Side-chain replacements in an antibody Fv against a Listeria booriae RidA family protein

Target, the RidA family protein: MKKSRNPKNIHPPLANYVHQIEINNPMKVLILSGQIGMNQEQVIPNDSVEQWEIALANIKANIEAANLEVADITKMTFYVVEPIESSIRGSILDNFFAGHKPCMTYLQIKALANPALKVEIDVEIYK

Starting Fv: VH: EVQLVESGGGLVQPGGSLRLSCAASGFTFSHYAMSWVRQAPGKGPEWVANINRTGSTTHYVDSVKGRFTISRDNAKNSLYLQMNSLRAEDTAVYYCARVMYGRKGFDYWGQGTLVTVSS VL: DIQMTQSPSSLSASVGDRVTVTCRASEFIRGDLNWYQQKPGKAPKVLIYAAKALQSGVPSRFSGSGSGTDFTLTISSLQPEDFATYYCQQERKLPLTFGQGTKLEIK

Computed backbone of the complex, before any changes:
């Protein structure tokens, strides 16, 4: 059982996320390793937006391999070296989630393990 | 307002060549992957080719591989399709289309340019 | 390649009618389906993405449903501007493929 909440006595969410998701007795838990903007040919494009799109596609592929869907995502954490423009980020995530609102943490960080990487994304699912 | 204007269509004999152009305005062209989609008279659309934002990655439908080349010039806000070894079955209206962020669908299309391949 | 089959190929309806159009994929595409509207002499316009999500600026009388292989576009109360041809398109695999269309005509 999952229940989303935005308590009224704190600030509203600043984007299309929820403050909390309460989970009771999950039937399935899926934890992903951090997903990066590397394609099947092991190419990391120089463009930040392309890395975001590849990382999200890799997330979707992982989730589908477990017979889950993007709407099952509970928590997403973004580790960002080079930020993309906020309206572009919003469009990417809105189109990816298609109305679903997970919990989110967004961090600007100094570096990732491979210096070509501009974003890494963690995902947790409790269904 | 987003505008995509195609040009370069016309009548050509089988085996001939054409180069299509698409002029983009009203958005930051270099921020979007782009596509060519064609539609033969009385038929549904057929995806032809995609190109990523930088031009470094392209994909083609099998029927045009080796004959068509998609390219872009981000400094000129322009998308191109070089069409060689044209066949009668290439006859269609060719649309320039903008790829939705994070998806493979098309949120804006031009009005199209007609290519007719006929002896 | 994934074939997309639409039915019916055409239909006639009156303003105010509830209309449904179906689309079947030849293999499982989960929810990776888009719907487009095309009026004569115009380019297609996206209405619905991810099978069910309404594109910004599209009237709420349009809705999408389905998952897997069978999908439906519904217009809850037909308006004069809705007479057009409707196409589905899968975005699961390259090559991207469209249905052959459903033409909606005024009665």
């Amino acid at each position: 059982m999952k229940k989303s909440r935005n308590p009224k006595n704190i600030h509203p969410p600043l984007a299309n996320y929820v403050h909390q998701i309460e989970i009771n007795n999950p039937m399935k838990v899926l934890i992903l390793s951090g997903q990066i903007g590397m394609n099947q040919e092991q190419v990391i494009p120089n463009d930040s937006v392309e890395q975001w799109e590849i990382a999200l596609a890799n997330i979707k592929a992982n989730i589908e391999a477990a017979n889950l869907e993007v709407a099952d995502i509970t928590k997403m954490t973004f580790y960002v070296v080079e930020p993309i423009e906020s309206s572009i980020r919003g469009s990417i995530l809105d189109n990816f989630f298609a109305g679903h609102k997970p919990c989110m943490t967004y961090l600007q960080i100094k570096a990732l393990a491979n210096p070509a990487l501009k974003v890494e994304i963690d995902v947790e699912i409790y269904k | 307002e987003v505008q995509l204007v195609e040009s370069g269509g016309g009548l050509v004999q089988p085996g001939g060549s054409l180069r299509l152009s698409c002029a983009a305005s009203g958005f930051t062209f270099s921020h979007y992957a782009m596509s060519w989609v064609r539609q033969a008279p009385g038929k549904g659309p057929e995806w032809v080719a995609n190109i990523n934002r930088t031009g470094s990655t392209t994909h083609y439908v099998d029927s045009v591989k080796g004959r068509f080349t998609i390219s872009r010039d981000n400094a000129k806000n322009s998308l191109y399709l070089q069409m060689n070894s044209l066949r009668a079955e290439d006859t269609a209206v060719y649309y320039c289309a903008r790829v939705m962020y994070g998806r493979k669908g098309f949120d804006y299309w031009g009005q199209g340019t007609l290519v007719t391949v006929s002896s | 390649d994934i074939q997309m089959t639409q039915s019916p190929s055409s239909l006639s309806a009156s303003v105010g009618d509830r209309v449904t159009v179906t689309c079947r994929a030849s293999e499982f595409i989960r929810g990776d389906l888009n719907w487009y509207q095309q009026k004569p002499g115009k380019a297609p316009k996206v209405l619905i993405y991810a099978a069910k999500a309404l594109q910004s600026g599209v009237p709420s009388r349009f809705s999408g449903s389905g998952s897997g292989t069978d999908f439906t576009l519904t217009i809850s109360s037909l308006q004069p501007e809705d007479f057009a041809t409707y196409y589905c398109q899968q975005e699961r695999k390259l090559p991207l493929t469209f249905g052959q269309g459903t033409k909606l005509e005024i009665k």

The Fv sat on two helical stretches of the target and adjoining loops. Its VH domain faced acidic Asp47, Glu50 and Glu53, a hydrophobic patch of Val49, Ile88 and Ile92, and Asn95. VL faced target Lys60, Glu64, Asn95 and Ala98. Numbering is sequential along each chain.

All structures and effects were computed, and none was confirmed by experiment. Each design was made from the running best, initially the starting Fv, and only improvements were carried forward.

Design 1. VH asparagine 52 to arginine, VH arginine 103 to leucine and VL arginine 92 to tyrosine gave far weaker predicted binding than the running best. The original residues had hydrogen-bonded to target Glu50, hydrogen-bonded to the target Asn95 backbone and salt-bridged target Glu64, respectively. No reliable pose emerged, and no single replacement could be blamed.

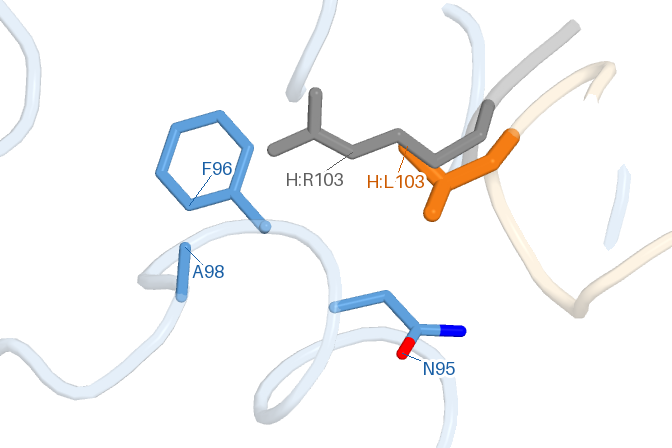
VH Arg103 to leucine near target Asn95, Phe96 and Ala98, with the old side chain gray, the new one orange and the target blue. Throughout, dashed lines are the polar contacts of just the one model drawn; some don't hold up in repeat predictions, and the text doesn't count them.

Design 2. VH glycine 102 to proline with VL arginine 30 to asparagine was predicted to destabilize the complex greatly. VH Gly102 had made a backbone hydrogen bond to target Glu53, and VL Arg30 a salt bridge to target Glu64. Proline lacks a backbone NH and asparagine a charge, so both bonds may have been lost, but the pose was uncertain.

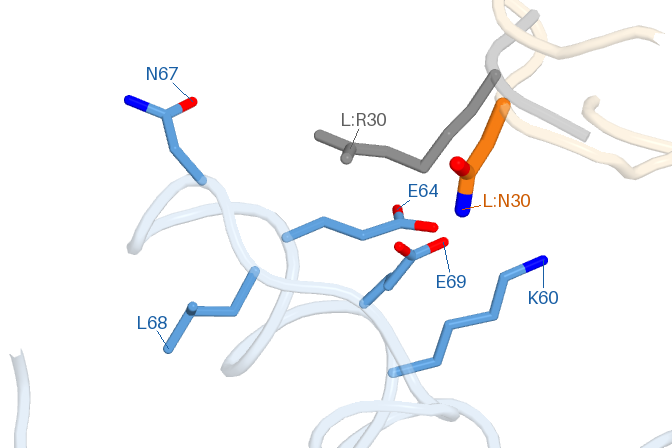
VL Arg30 to asparagine, overlaid on the earlier pose near target Lys60, Glu64 and Glu69.

Design 3. Relative to the running best, VH arginine 53 to histidine weakened the predicted association. In CDR-H2, the arginine had salt-bridged target Asp47 and lain against Val49 and Glu50. The variant could not be placed reliably, but the shorter, mostly neutral histidine probably suited this acidic corner less well.

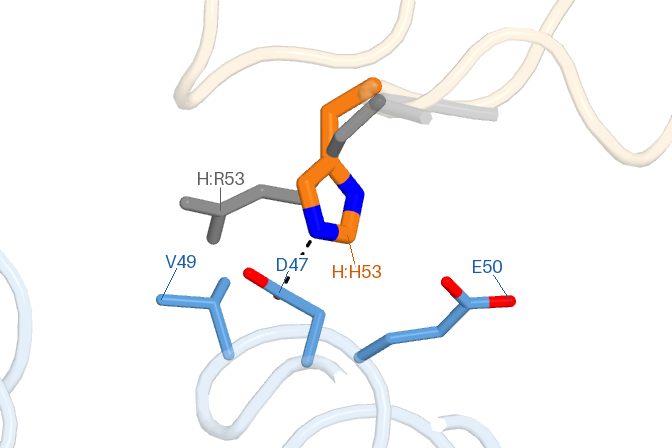
VH Arg53 to histidine near target Asp47, Val49 and Glu50.

Design 4. VH tyrosine 101 to glycine was a large predicted impairment. This CDR-H3 tyrosine had rested on target Val49, Ile88, Ser91 and Ile92, while its backbone hydrogen-bonded to Asn95. No dependable pose remained, presumably because glycine left the hydrophobic patch uncovered.

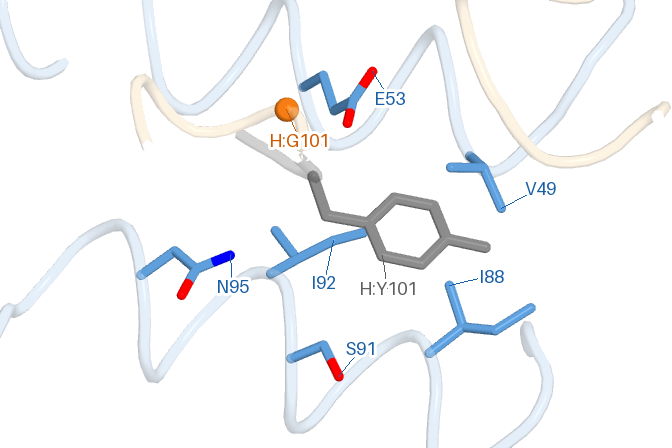
VH Tyr101 to glycine, overlaid on the earlier pose near target Val49, Ile88, Ile92 and Asn95.

Design 5. With VH tyrosine 101 to aspartate and VL tyrosine 49 to asparagine, predicted binding was sharply down. The VL framework tyrosine had lain against target Asn95 and Ala98. Burying aspartate against the target's isoleucines would be costly, though the pose was unresolved and either replacement could have contributed.

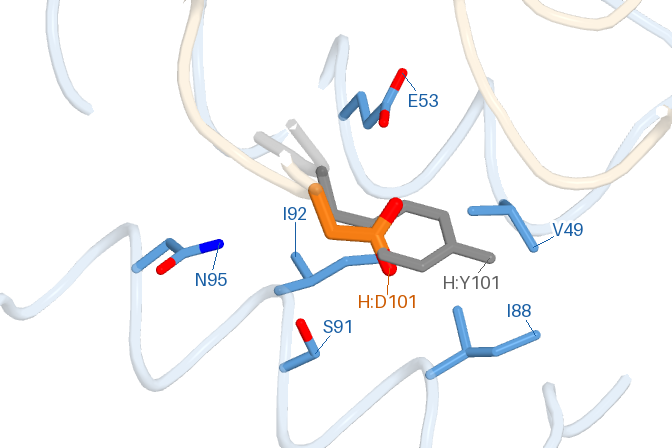
VH Tyr101 to aspartate near target Val49, Ile88, Ile92 and Asn95.

Design 6. For VL alanine 53 to arginine, predicted binding deteriorated severely. The CDR-L2 alanine had sat against target Ala98. The variant had no trustworthy pose, but so close a contact may have left no room for a long, charged side chain.

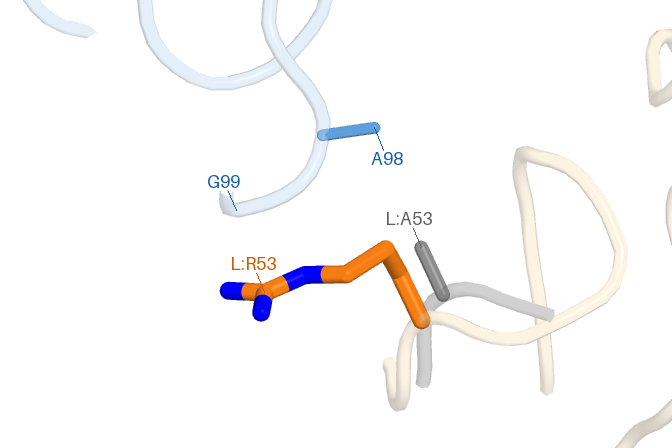
VL Ala53 to arginine near target Ala98 and Gly99.

Design 7. VH methionine 100 to tryptophan was computed to bind far more weakly than the running best. The methionine had only grazed target Asn95, and no firm pose was found, so contacts did not explain the loss. The bulky ring may have distorted CDR-H3.

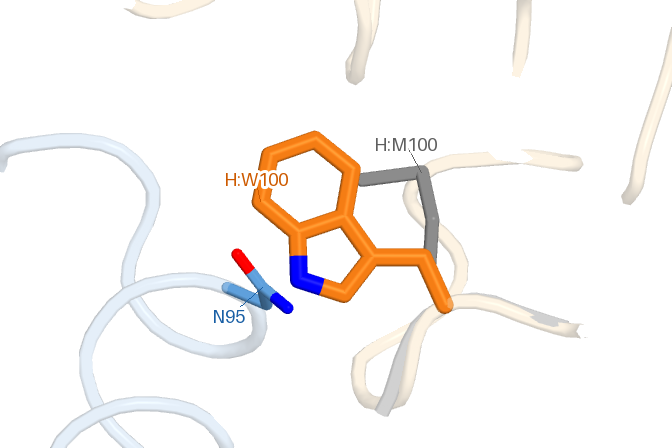
VH Met100 to tryptophan, overlaid on the earlier pose near target Asn95.

Design 8. VH tyrosine 101 to aspartate, VL arginine 30 to glycine and VL arginine 92 to leucine together strongly destabilized the modelled complex. They removed the ring covering the hydrophobic patch and both arginines paired with target Glu64. The pose was indeterminate, and the starting Fv remained the running best.

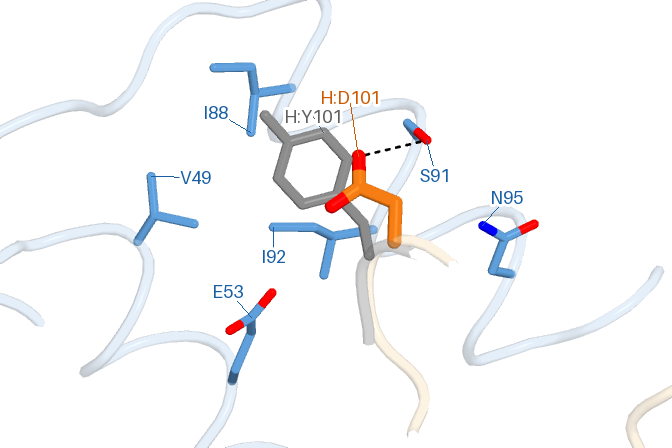
VH Tyr101 to aspartate near target Ile88, Ser91 and Ile92.

Design 9. VL arginine 30 to phenylalanine with VL glycine 31 to lysine strengthened the predicted association. In CDR-L1, Phe30 still leaned on target Glu64 but lacked the salt bridge. Where glycine had made no steady contact, Lys31 formed a salt bridge with target Glu69. That pairing plausibly drove the gain, although it was not isolated. Both replacements were carried forward.

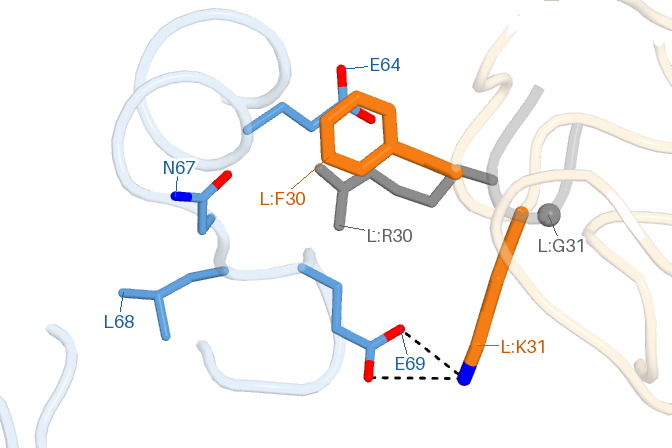
VL Arg30 to phenylalanine and VL Gly31 to lysine near target Glu64 and Glu69.

Design 10. VH glycine 102 to leucine made about no difference in the prediction. Leucine kept the backbone hydrogen bond to target Glu53 and added packing against Glu53, Leu56 and Phe96. The position evidently had room for a side chain, but the contacts did not explain the lack of gain. Glycine was retained.

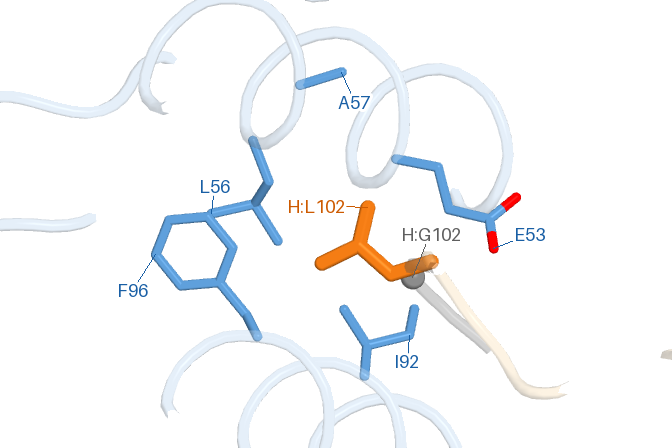
VH Gly102 to leucine near target Glu53, Leu56 and Phe96.

Design 11. With VH tyrosine 101 to leucine, predicted binding was up. Like tyrosine in the running best, leucine contacted target Ile88, Ser91 and Ile92 and kept the backbone bond to Asn95. Elsewhere, VH Thr54 came to touch target Asp47. Considered alongside the glycine and aspartate variants, this suggested that the patch needed hydrophobic bulk, with an aliphatic shape perhaps fitting better than a ring. Leucine was carried forward.

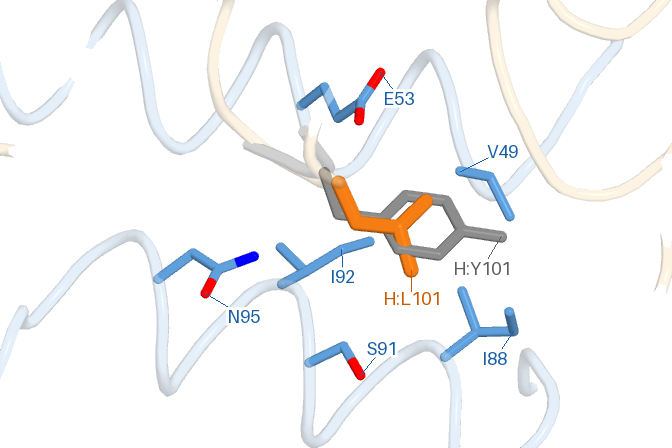
VH Tyr101 to leucine near target Ile88, Ser91, Ile92 and Asn95.

Design 12. For VL phenylalanine 30 to histidine, predicted binding persisted roughly unchanged. Both rings rested on target Glu64, suggesting that this contact tolerated either polarity. The contact between VH Thr54 and target Asp47 disappeared, and the running best was unchanged.

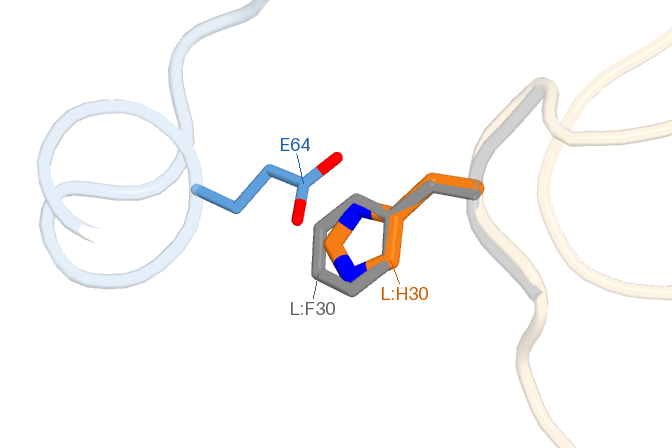
VL Phe30 to histidine beside target Glu64.

Design 13. VH threonine 54 to serine, VH glycine 102 to valine and VL phenylalanine 30 to histidine gave stronger predicted binding than the running best. VH Val102 kept the backbone bond to target Glu53 and nestled against Ile92 and Phe96. VH Ser54 lost contact with target Asp47, while VL His30 stayed on target Glu64.

The surrounding interface also shifted. VH Arg53 gained a salt bridge to target Glu53, and VH Arg103 gained a hydrogen bond to the target Phe96 backbone while nearing the like-charged Lys60. VH Asn52 let go of target Glu50, and VH Leu101 of target Ser91. Since histidine alone had been neutral, the VH replacements were the likelier cause, but neither was isolated. All three were carried forward.

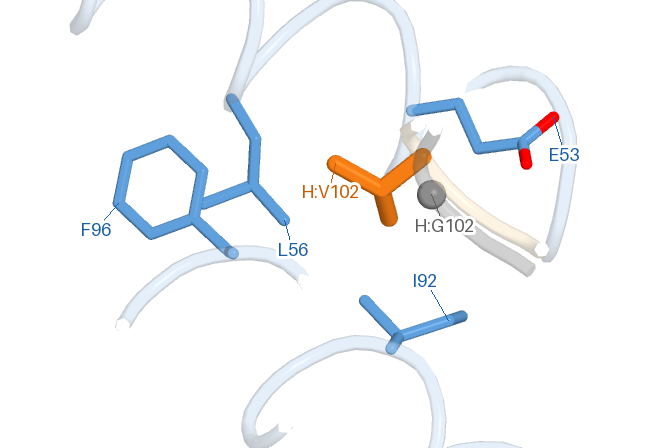
VH Gly102 to valine near target Glu53, Leu56, Ile92 and Phe96.

Design 14. In VL, aspartate 32 to asparagine, tyrosine 49 to arginine and arginine 92 to threonine were predicted to destabilize the complex greatly. VL Asn32 traded a salt bridge with target Lys60 for hydrogen bonds to Lys60 and Glu64. VL Thr92 lost the bridge to target Glu64. VL Arg49 exchanged packing on target Asn95 and Ala98 for a salt bridge to Asp94 and a hydrogen bond to Asn95. The new bonds apparently could not offset the lost charge pairs and aromatic packing, and the set was dropped.

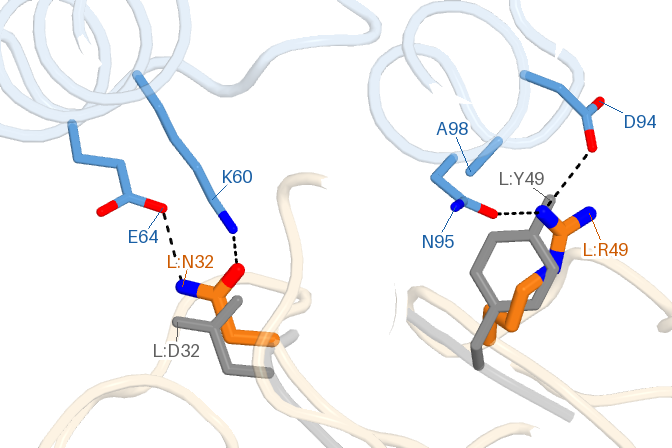
VL Tyr49 to arginine and VL Asp32 to asparagine near target Lys60, Glu64, Asp94, Asn95 and Ala98.

Design 15. VH tyrosine 32 to phenylalanine did not appreciably alter the predicted association. The CDR-H1 tyrosine had rested on target Ile88, whereas phenylalanine only brushed it, suggesting that the hydroxyl contributed little. Tyrosine was retained.

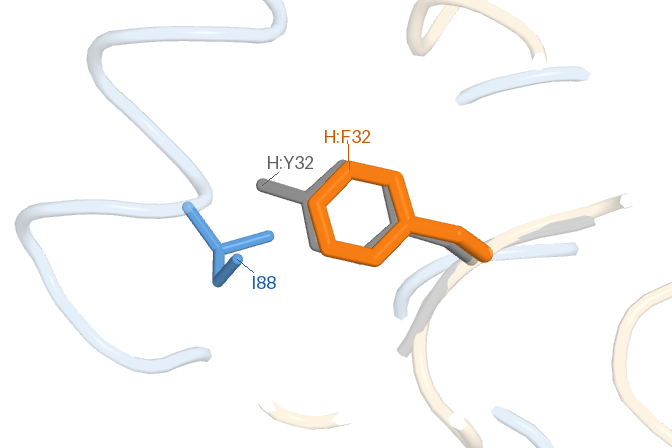
VH Tyr32 to phenylalanine beside target Ile88.

Design 13 was the best overall, with a confidently modelled interface and far better predicted binding than the start. It carried VH Ser54, Leu101 and Val102, and VL His30 and Lys31.

Final Fv: VH: EVQLVESGGGLVQPGGSLRLSCAASGFTFSHYAMSWVRQAPGKGPEWVANINRSGSTTHYVDSVKGRFTISRDNAKNSLYLQMNSLRAEDTAVYYCARVMLVRKGFDYWGQGTLVTVSS VL: DIQMTQSPSSLSASVGDRVTVTCRASEFIHKDLNWYQQKPGKAPKVLIYAAKALQSGVPSRFSGSGSGTDFTLTISSLQPEDFATYYCQQERKLPLTFGQGTKLEIK

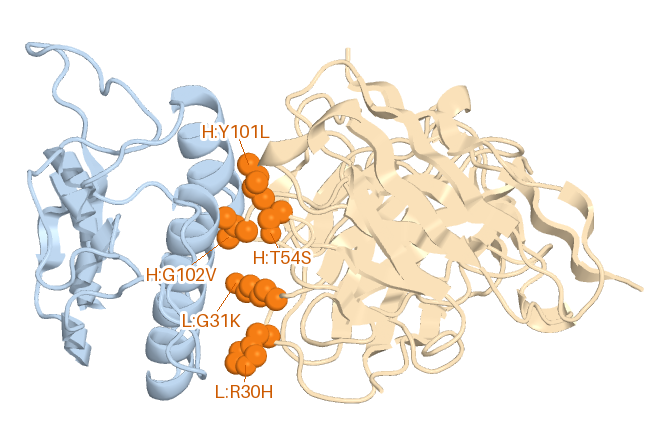
The final complex, with the target pale blue, the Fv pale orange and side chains that differ from the start as orange spheres.

For this target, the predictions favored a hydrophobic CDR-H3 tip flanked by complementary charges. Leucine at VH 101 covered target Ile88 and Ile92, and valine at VH 102 reached Ile92 and Phe96, with backbone bonds to Asn95 and Glu53. Arginine was preferred to histidine at VH 53, facing target Asp47. The best design also paired VL Lys31 with target Glu69, VL Asp32 with Lys60 and VL Arg92 with Glu64, and kept VH Arg103 and VL Tyr49 against target Asn95, though none of these was tested alone. Either ring tried served at VL 30 and at VH 32.

The predictions disfavored glycine at VH 101, tryptophan at VH 100 and arginine in place of the small VL Ala53. Aspartate at VH 101, proline at VH 102 and removal of the VL 32 and 92 charges were also disfavored, but only on the evidence of combined replacements.